A nanobody against a betaproteobacterial response regulator domain

A phenylalanine stands out from a helix in this site, with a methionine and a leucine on a neighboring helix and charged side chains around the rim. The target is a response regulatory domain-containing protein from unclassified Betaproteobacteria, possibly one domain of a longer chain, and the binder is a nanobody of 115 residues. Every structure and effect described here is a model's prediction, plausible but untested by experiment.

Target sequence: MATNILVVDDNPDLGLTLKLALELEGYAAEIATTGTEALARQRQNPAHVVITDIFMPDSDGFELIGTVKREFPATRIIVMSGGGQKLKRDYLSSAELMGVDATLQKPFEIGDLLKVLKSF

Starting nanobody: EVQLVESGGGLVQAGESLRLSCAASGSIASFYFVGWYRQPPGKQREGVAAILTSGDAFYAESVKGRFAISKANAKNTVYLQMNSLRPEDTAVYYCKVIKRRTVYWGQGTQVTVSS

Here is the predicted structure of the unmutated complex.
């Protein structure tokens, strides 16, 4: 049984890139571009891992993280964070306080993501 | 622009309680993330508690079971109830909010816990 991953990012090029890379490594991967879509997909077919950006148009990534942790406590959460200035520390510290399973700073290498996934 | 004003700090004895307040100039219902952080003497700022728009709350392990975060949307105020205080809780406590992509910090309120 392949590990099922849901990638949540408003950039469809990044989402597709991650999906293809994950599938090459034997994972099953789906993409959502909003928190609303992500939650609908998660409720329909719960992923083992959700990989999400915090900041998406018309969507609160913090609320997505909170809802997934509440409704799907077995689901692992990886947070991707952009923002290359002092703001990335503030975003990462917020995600860490919420108890997410890992954080990755954008841009990141695919190998870094795979290391995190293998550590689960 | 959001302005944050913390209050309620002070000097207390170990085992006592304090309630911190963070008054916001904007509607707290629109904040994506609301949290309390603290900076102990000579240390880096660390996360304490957070509350989301849904009301879901999160805590650092060191305060879990002793502290409770809450908010009153009608008063645009976030609270941190701190029970069973310990000397290691001594710090400047800061309110932090994230509205969309912008992070705002308050000026801080001192909490000192004597043994």
């Amino acid at each position: 049984m392949a590990t099922n991953i849901l990638v949540v990012d408003d950039n469809p090029d990044l989402g597709l890139t991650l999906k293809l890379a994950l599938e090459l490594e034997g994972y099953a991967a789906e993409i959502a571009t909003t928190g609303t879509e992500a939650l609908a997909r998660q409720r329909q077919n719960p992923a083992h891992v959700v990989i999400t950006d915090i900041f998406m148009p018309d969507s609160d990534g913090f609320e997505l993280i909170g809802t997934v942790k509440r409704e799907f406590p077995a689901t692992r959460i990886i947070v991707m964070s952009g923002g290359g200035q002092k703001l990335k520390r503030d975003y990462l510290s917020s995600a860490e306080l919420m108890g997410v399973d890992a954080t990755l700073q954008k841009p990141f290498e695919i190998g870094d993501l795979l290391k995190v996934l293998k550590s689960f | 622009e959001v302005q944050l004003v913390e209050s309620g700090g002070g000097l207390v004895q170990a085992g006592e309680s304090l309630r911190l307040s963070c008054a916001a100039s904007g509607s707290i219902a629109s904040f994506y993330f609301v949290g309390w952080y603290r900076q102990p003497p000579g240390k880096q700022r660390e996360g304490v508690a957070a509350i989301l728009t849904s009301g879901d709350a999160f805590y650092a392990e060191s305060v879990k079971g002793r502290f409770a975060i809450s908010k009153a949307n009608a008063k645009n105020t976030v609270y941190l109830q701190m029970n069973s205080l310990r000397p290691e809780d001594t710090a400047v406590y800061y309110c932090k909010v994230i509205k969309r992509r912008t992070v705002y910090w308050g000026q801080g309120t001192q909490v000192t816990v004597s043994s």

Residues are numbered sequentially along each chain, without an antibody numbering scheme. The phenylalanine is target F62. Each variant makes one swap in the binder and is compared with the reference, the best design up to that point.

The predicted outcome of L52I for engagement of the target is an improvement. Leucine and isoleucine at this CDR2 position both touch target F62, E63 and M98, but the neighbors shift. Binder Y32 reaches target F62, binder T53 gains a hydrogen bond to target D60 and rests against target E63, and binder D56 no longer lies close to the like charge of that glutamate. Moving the side chain's branch nearer the backbone may seat the loop better. This variant becomes the reference.

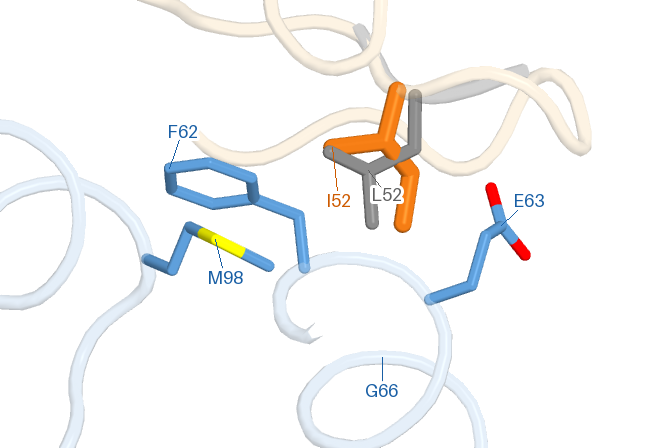
Close-up of L52I with target F62, E63, G66 and M98, showing the old side chain in gray, the new one in orange and the target's residues in blue. Dashes in these pictures mark polar contacts in a single prediction; a bond that most other predictions lack is treated as absent in the text.

The A50K variant is predicted to show far weaker binding than the reference. The methyl group of binder A50, in CDR2, lies against target L97, whereas with lysine the model cannot place the binder reliably. A long, charged side chain probably has no room beside that leucine. Alanine stays.

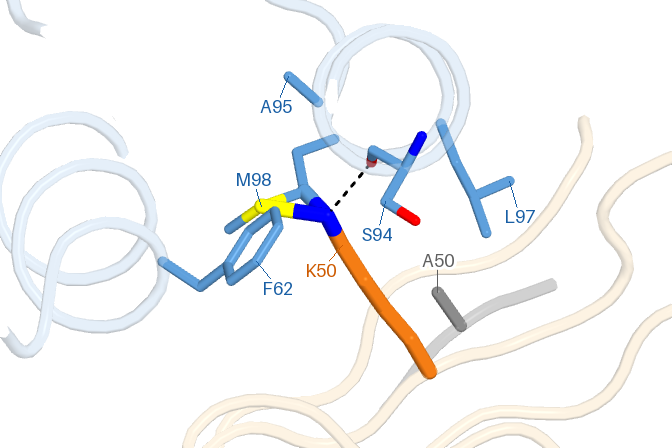
Close-up of A50K with target F62, S94, A95, L97 and M98.

With F33W, the modelled hold of the binder on the target loosens. Binder F33, in CDR1, meets target F62, S94 and M98, and tryptophan keeps these while adding target L97. However, binder Y37 and A50 lose L97 and binder I52 loses target M98, although Y37 gains a hydrogen bond to target S94. The larger ring seems to win its extra contact at its neighbors' expense, and it is not kept.

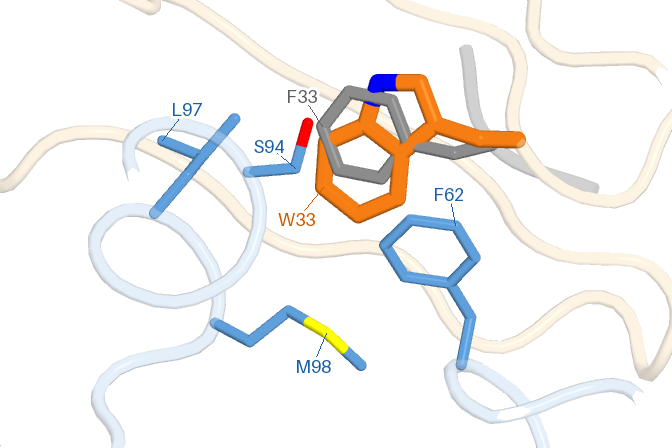
Close-up of F33W with target F62, S94, L97 and M98.

For F33I, the predicted outcome is a loss. Isoleucine touches the same target residues as phenylalanine, F62, S94 and M98, and binder Y37 again gains a hydrogen bond to S94. The contacts do not explain the decline, though a flat ring may fill this space better than a branched chain. Phenylalanine remains.

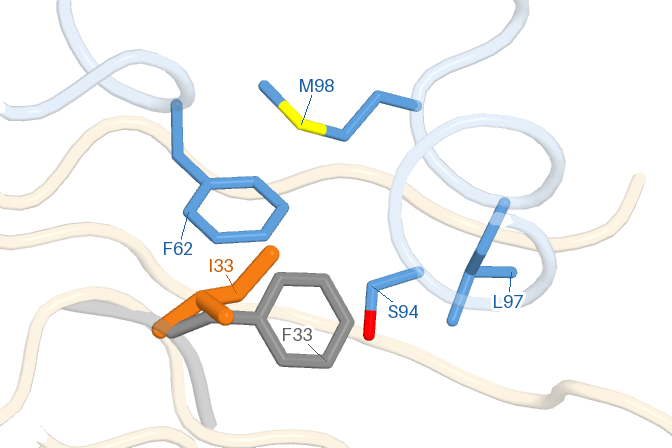
Close-up of F33I with target F62, S94, L97 and M98.

The A50F variant is expected to bind much more weakly than the reference. The contact between alanine and target L97 gives way to a complex too uncertain to interpret. Phenylalanine would suit a leucine partner chemically, so its failure alongside lysine points to size as the problem. The swap is dropped.

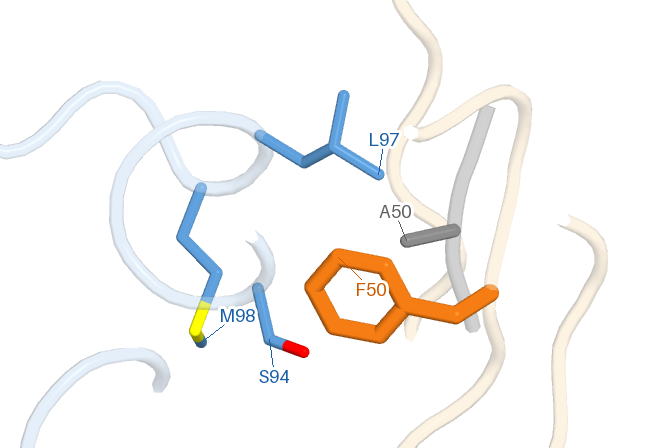
Close-up of A50F with target S94, L97 and M98.

With S30N, the predicted hold on the target is essentially unchanged. Neither serine nor asparagine at this CDR1 position makes a lasting contact with the target, so exchanging one small polar group for another has little to act on. The reference keeps serine.

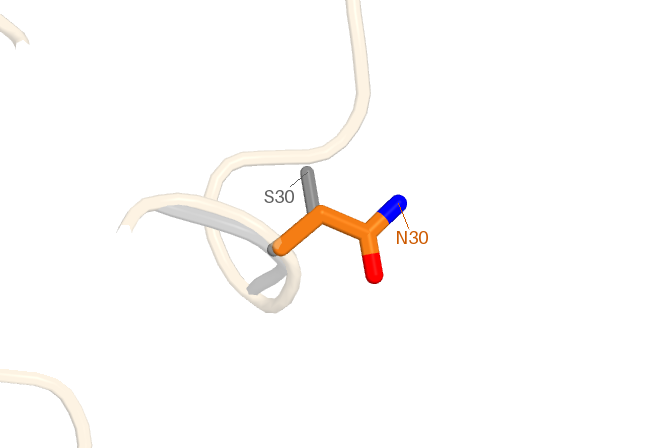
Close-up of S30N, with no target residue near enough to be drawn.

The computed outcome of I98T for engagement of the target is a large loss. Binder I98, in CDR3, lies against the rings of target F62 and Y91, and threonine retains only F62. Binder K96 stops pressing against target D90, and binder W105 loses both its packing and its hydrogen bond there. A new hydrogen bond from binder R100 to the backbone of target P57 does not compensate. Threonine is branched like isoleucine but shorter and polar, which probably makes it a poor filler between aromatic rings. Isoleucine stays.

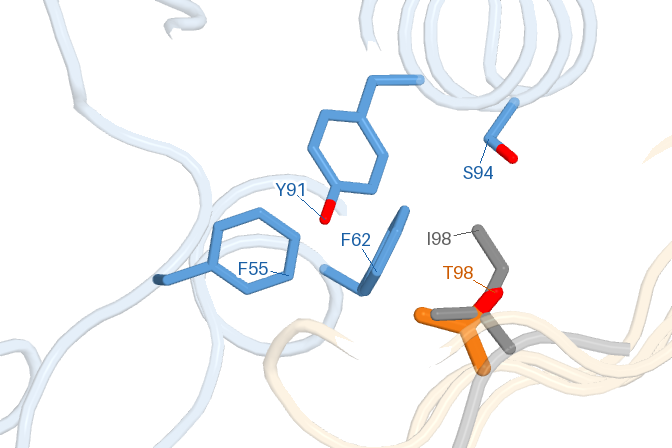
Close-up of I98T with target F55, F62, Y91 and S94.

The K96R variant is predicted to bind more weakly than the reference. Binder K96, in CDR3, lies along target D90 and donates hydrogen bonds to its backbone and to target S93 and S94. Arginine keeps those bonds and trades the packing for a salt bridge with D90. Elsewhere, binder Y37 loses target L97, binder V103 loses target L87, and binder T53 loses its bond to target D60. The broader guanidinium group may disturb the fit by more than the salt bridge repays, and lysine is retained.

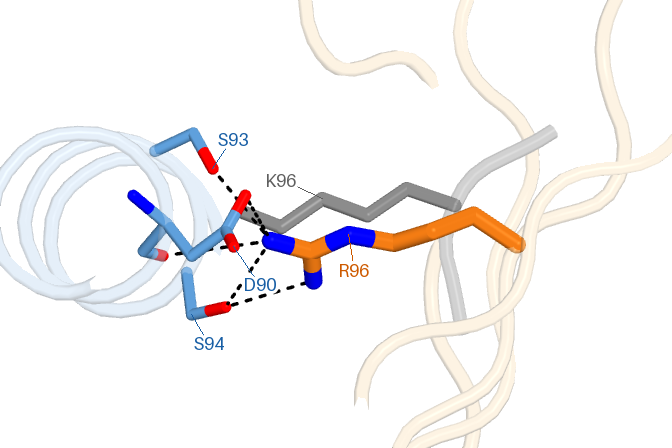
Close-up of K96R with target D90, S93 and S94.

With F58R, the modelled hold loosens sharply. Binder F58, in CDR2, rests on target K69 and M98, and arginine touches both as well, so the contacts alone do not account for the result. A plausible reason is that a positive charge now sits near target K69 and R70, while the methionine loses an aromatic partner. The swap is discarded.

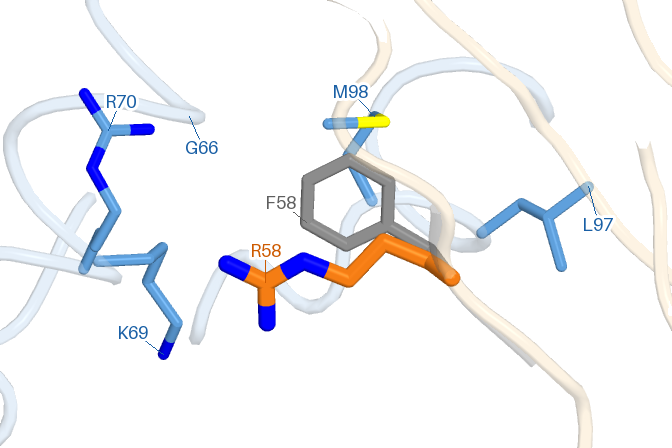
Close-up of F58R with target G66, K69, R70, L97 and M98.

The predicted outcome of V103R is a loss of engagement. In the reference, this CDR3 valine nestles against target L87, D90 and Y91. Arginine touches only D90, with which it forms a salt bridge, while binder K96 loses its packing against that aspartate and binder W105 lets go of it altogether. The charge pair appears to be worth less than the compact nonpolar fit it replaces. Valine stays.

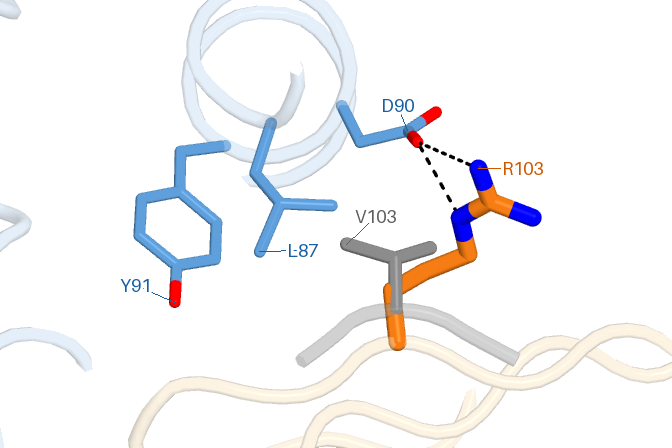
Close-up of V103R with target L87, D90 and Y91.

The K96N variant is predicted to bind less tightly than the reference. Asparagine makes no persistent contact, giving up the lysine's hydrogen bonds to target D90, S93 and S94. Binder Y37, F58 and V103 also part from target L97, K69 and L87, respectively. With asparagine apparently too short and arginine too broad, the position seems to need the reach and compact tip of lysine, which is kept.

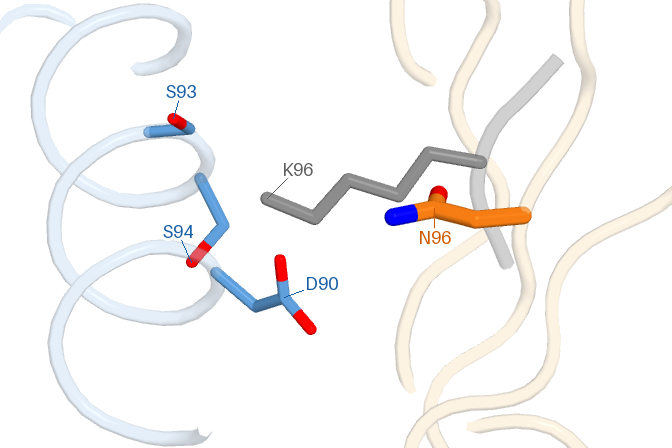
Close-up of K96N with target D90, S93 and S94.

With R101Y, the computed hold on the target stays about the same. Binder R101, in CDR3, leans on target F55 and makes a backbone hydrogen bond to target Y91. Tyrosine preserves both, and also touches target P57 and bonds to its backbone, but binder W105 loses its contacts with target D90. Gains and losses may cancel, and the positive charge looks dispensable. The reference keeps arginine.

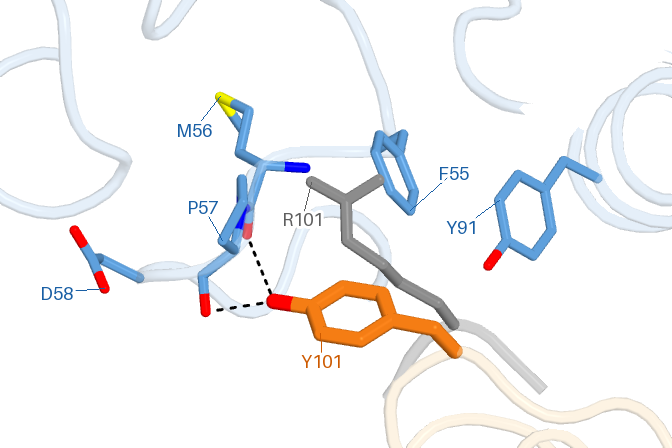
Close-up of R101Y with target F55, M56, P57, D58 and Y91.

For engagement of the target, the predicted outcome of Y32N is a gain. Binder Y32, in CDR1, lies against target D60 and F62. Asparagine keeps both contacts and adds a hydrogen bond to D60, while binder T53 gives up its own bond to that residue. A small amide is probably a better partner for this loop aspartate than a bulky ring. The variant, carrying L52I+Y32N, becomes the reference.

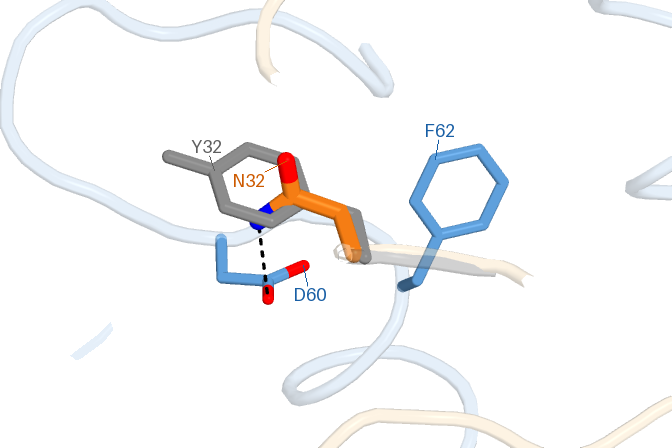
Close-up of Y32N with target D60 and F62.

The A50V variant is expected to show far weaker binding than the reference. Valine still touches target L97, as alanine does, but binder F58 loses target K69, and binder I98 loses a contact that it has in this reference with target F55. Even modest added bulk seems to prop the surfaces apart, in keeping with the lysine and phenylalanine variants. Alanine remains.

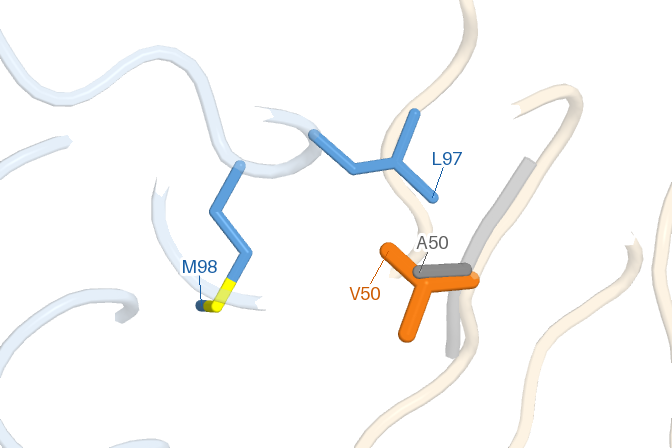
Close-up of A50V with target L97 and M98.

With I52W, the predicted hold becomes much looser. Isoleucine fits among target F62, E63 and M98, but tryptophan leaves the model without a dependable arrangement of the two proteins. A space that takes leucine or isoleucine probably cannot take an indole ring. The swap is rejected.

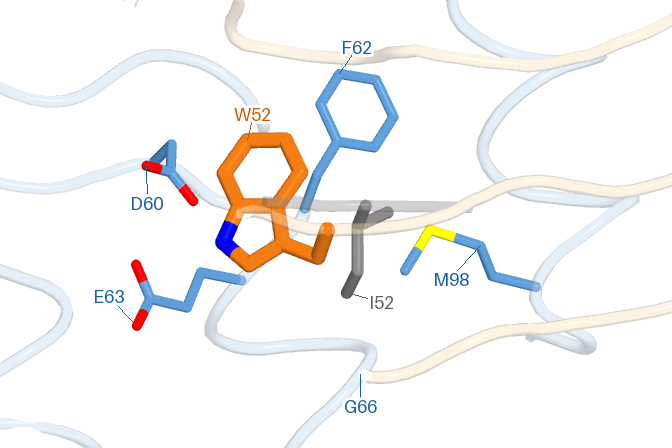
Close-up of I52W with target D60, F62, E63, G66 and M98.

The modelled outcome of V103P is a loss. Proline keeps valine's contacts with target L87 and D90 but misses target Y91, and binder I98 loses target F55. Although nonpolar and similar in size, proline bends back onto the backbone and constrains it, which may leave the tyrosine out of reach. Valine is retained.

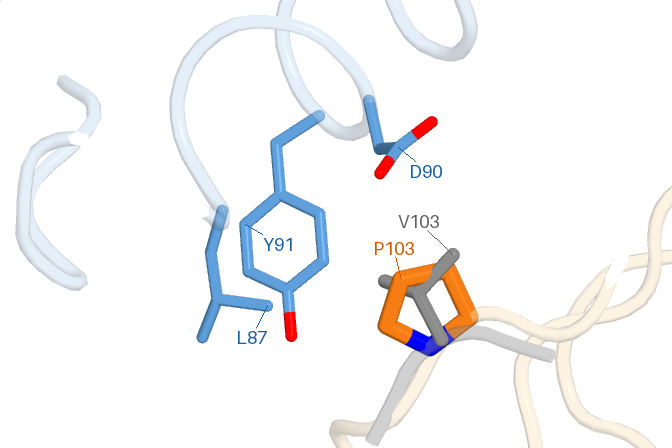
Close-up of V103P with target L87, D90 and Y91.

The V103H variant is expected to bind far more weakly than the reference. Histidine touches target D90 and Y91 and forms a hydrogen bond to the latter, but loses target L87. Binder K96 gives up its packing against D90 and its bond to target S93, binder I98 loses target F55, and binder Y37 gains a bond to target S94. Of the side chains tried here, only valine touches L87, D90 and Y91 together, which may be its advantage. It stays.

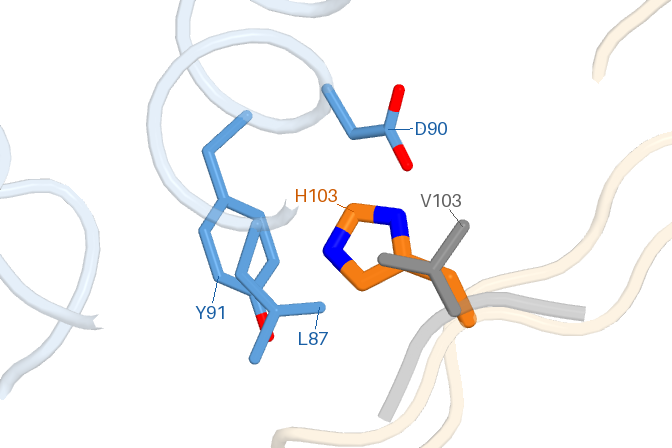
Close-up of V103H with target L87, D90 and Y91.

With Y59L, the predicted hold is much as before. Binder Y59, at the edge of CDR2, only grazes target L97, and leucine makes no steady contact. So marginal a touch apparently contributes little, and the reference is left as it is.

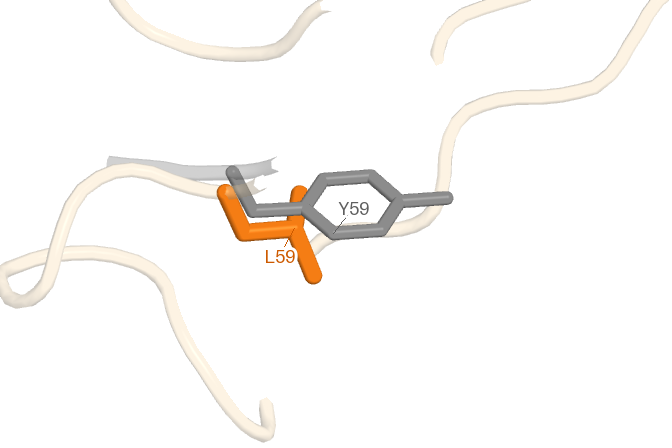
Close-up of Y59L, with no target residue near enough to be drawn.

The predicted outcome of F33L for engagement of the target is a large loss. Leucine keeps target F62 and S94 but loses the phenylalanine's contact with target M98. Binder N32, Y37 and F58 also lose target F62, L97 and K69, respectively. Binder Y37 bonds to target S94, as in the other swaps at this position, so that bond is no sign of a better fit. With larger and smaller replacements both faring worse, the shape of the phenyl ring seems to matter, and it is kept.

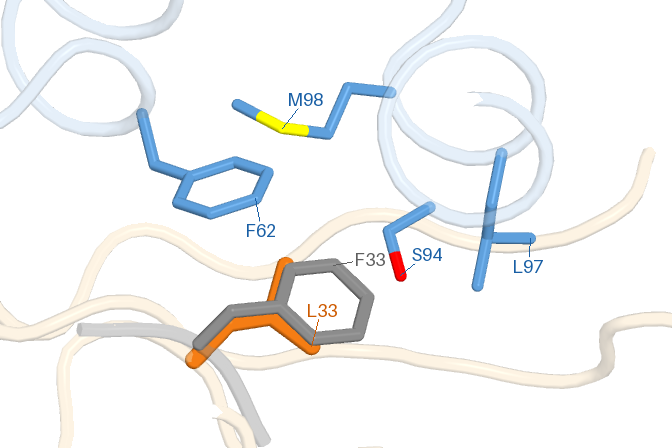
Close-up of F33L with target F62, S94, L97 and M98.

The best design overall is L52I+Y32N. It has a confidently modelled interface and is predicted to bind far better than the starting nanobody.

Final nanobody: EVQLVESGGGLVQAGESLRLSCAASGSIASFNFVGWYRQPPGKQREGVAAIITSGDAFYAESVKGRFAISKANAKNTVYLQMNSLRPEDTAVYYCKVIKRRTVYWGQGTQVTVSS

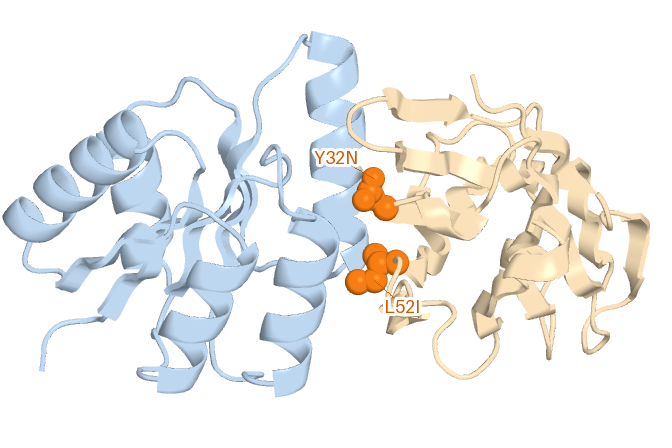
The whole final complex, with the target in pale blue, the binder in pale orange and the side chains that differ from the start as orange spheres.

For this target, the predictions favor closely sized nonpolar side chains over the patch formed by its F62, L97 and M98. In the binder, that means phenylalanine at 33 and 58, isoleucine at 52, and nothing larger than alanine at 50, beside the framework residue Y37. In CDR3, they favor isoleucine at 98 against the target's aromatic rings and valine at 103 against target L87, D90 and Y91.

Among polar contacts, they favor asparagine at binder position 32 for target D60, and lysine at 96 for target D90, S93 and S94. Binder T53 and S54 bond to target E63, and binder D56 pairs with target R70, though none of these binder residues is varied here. Binder positions 30, 59 and 101 tolerate the swaps tried. The predictions argue against extra bulk at 50 or 52, a positive charge at 58, a short polar group at 96 or 98, and any salt bridge or hydrogen bond bought at the cost of the surrounding nonpolar fit.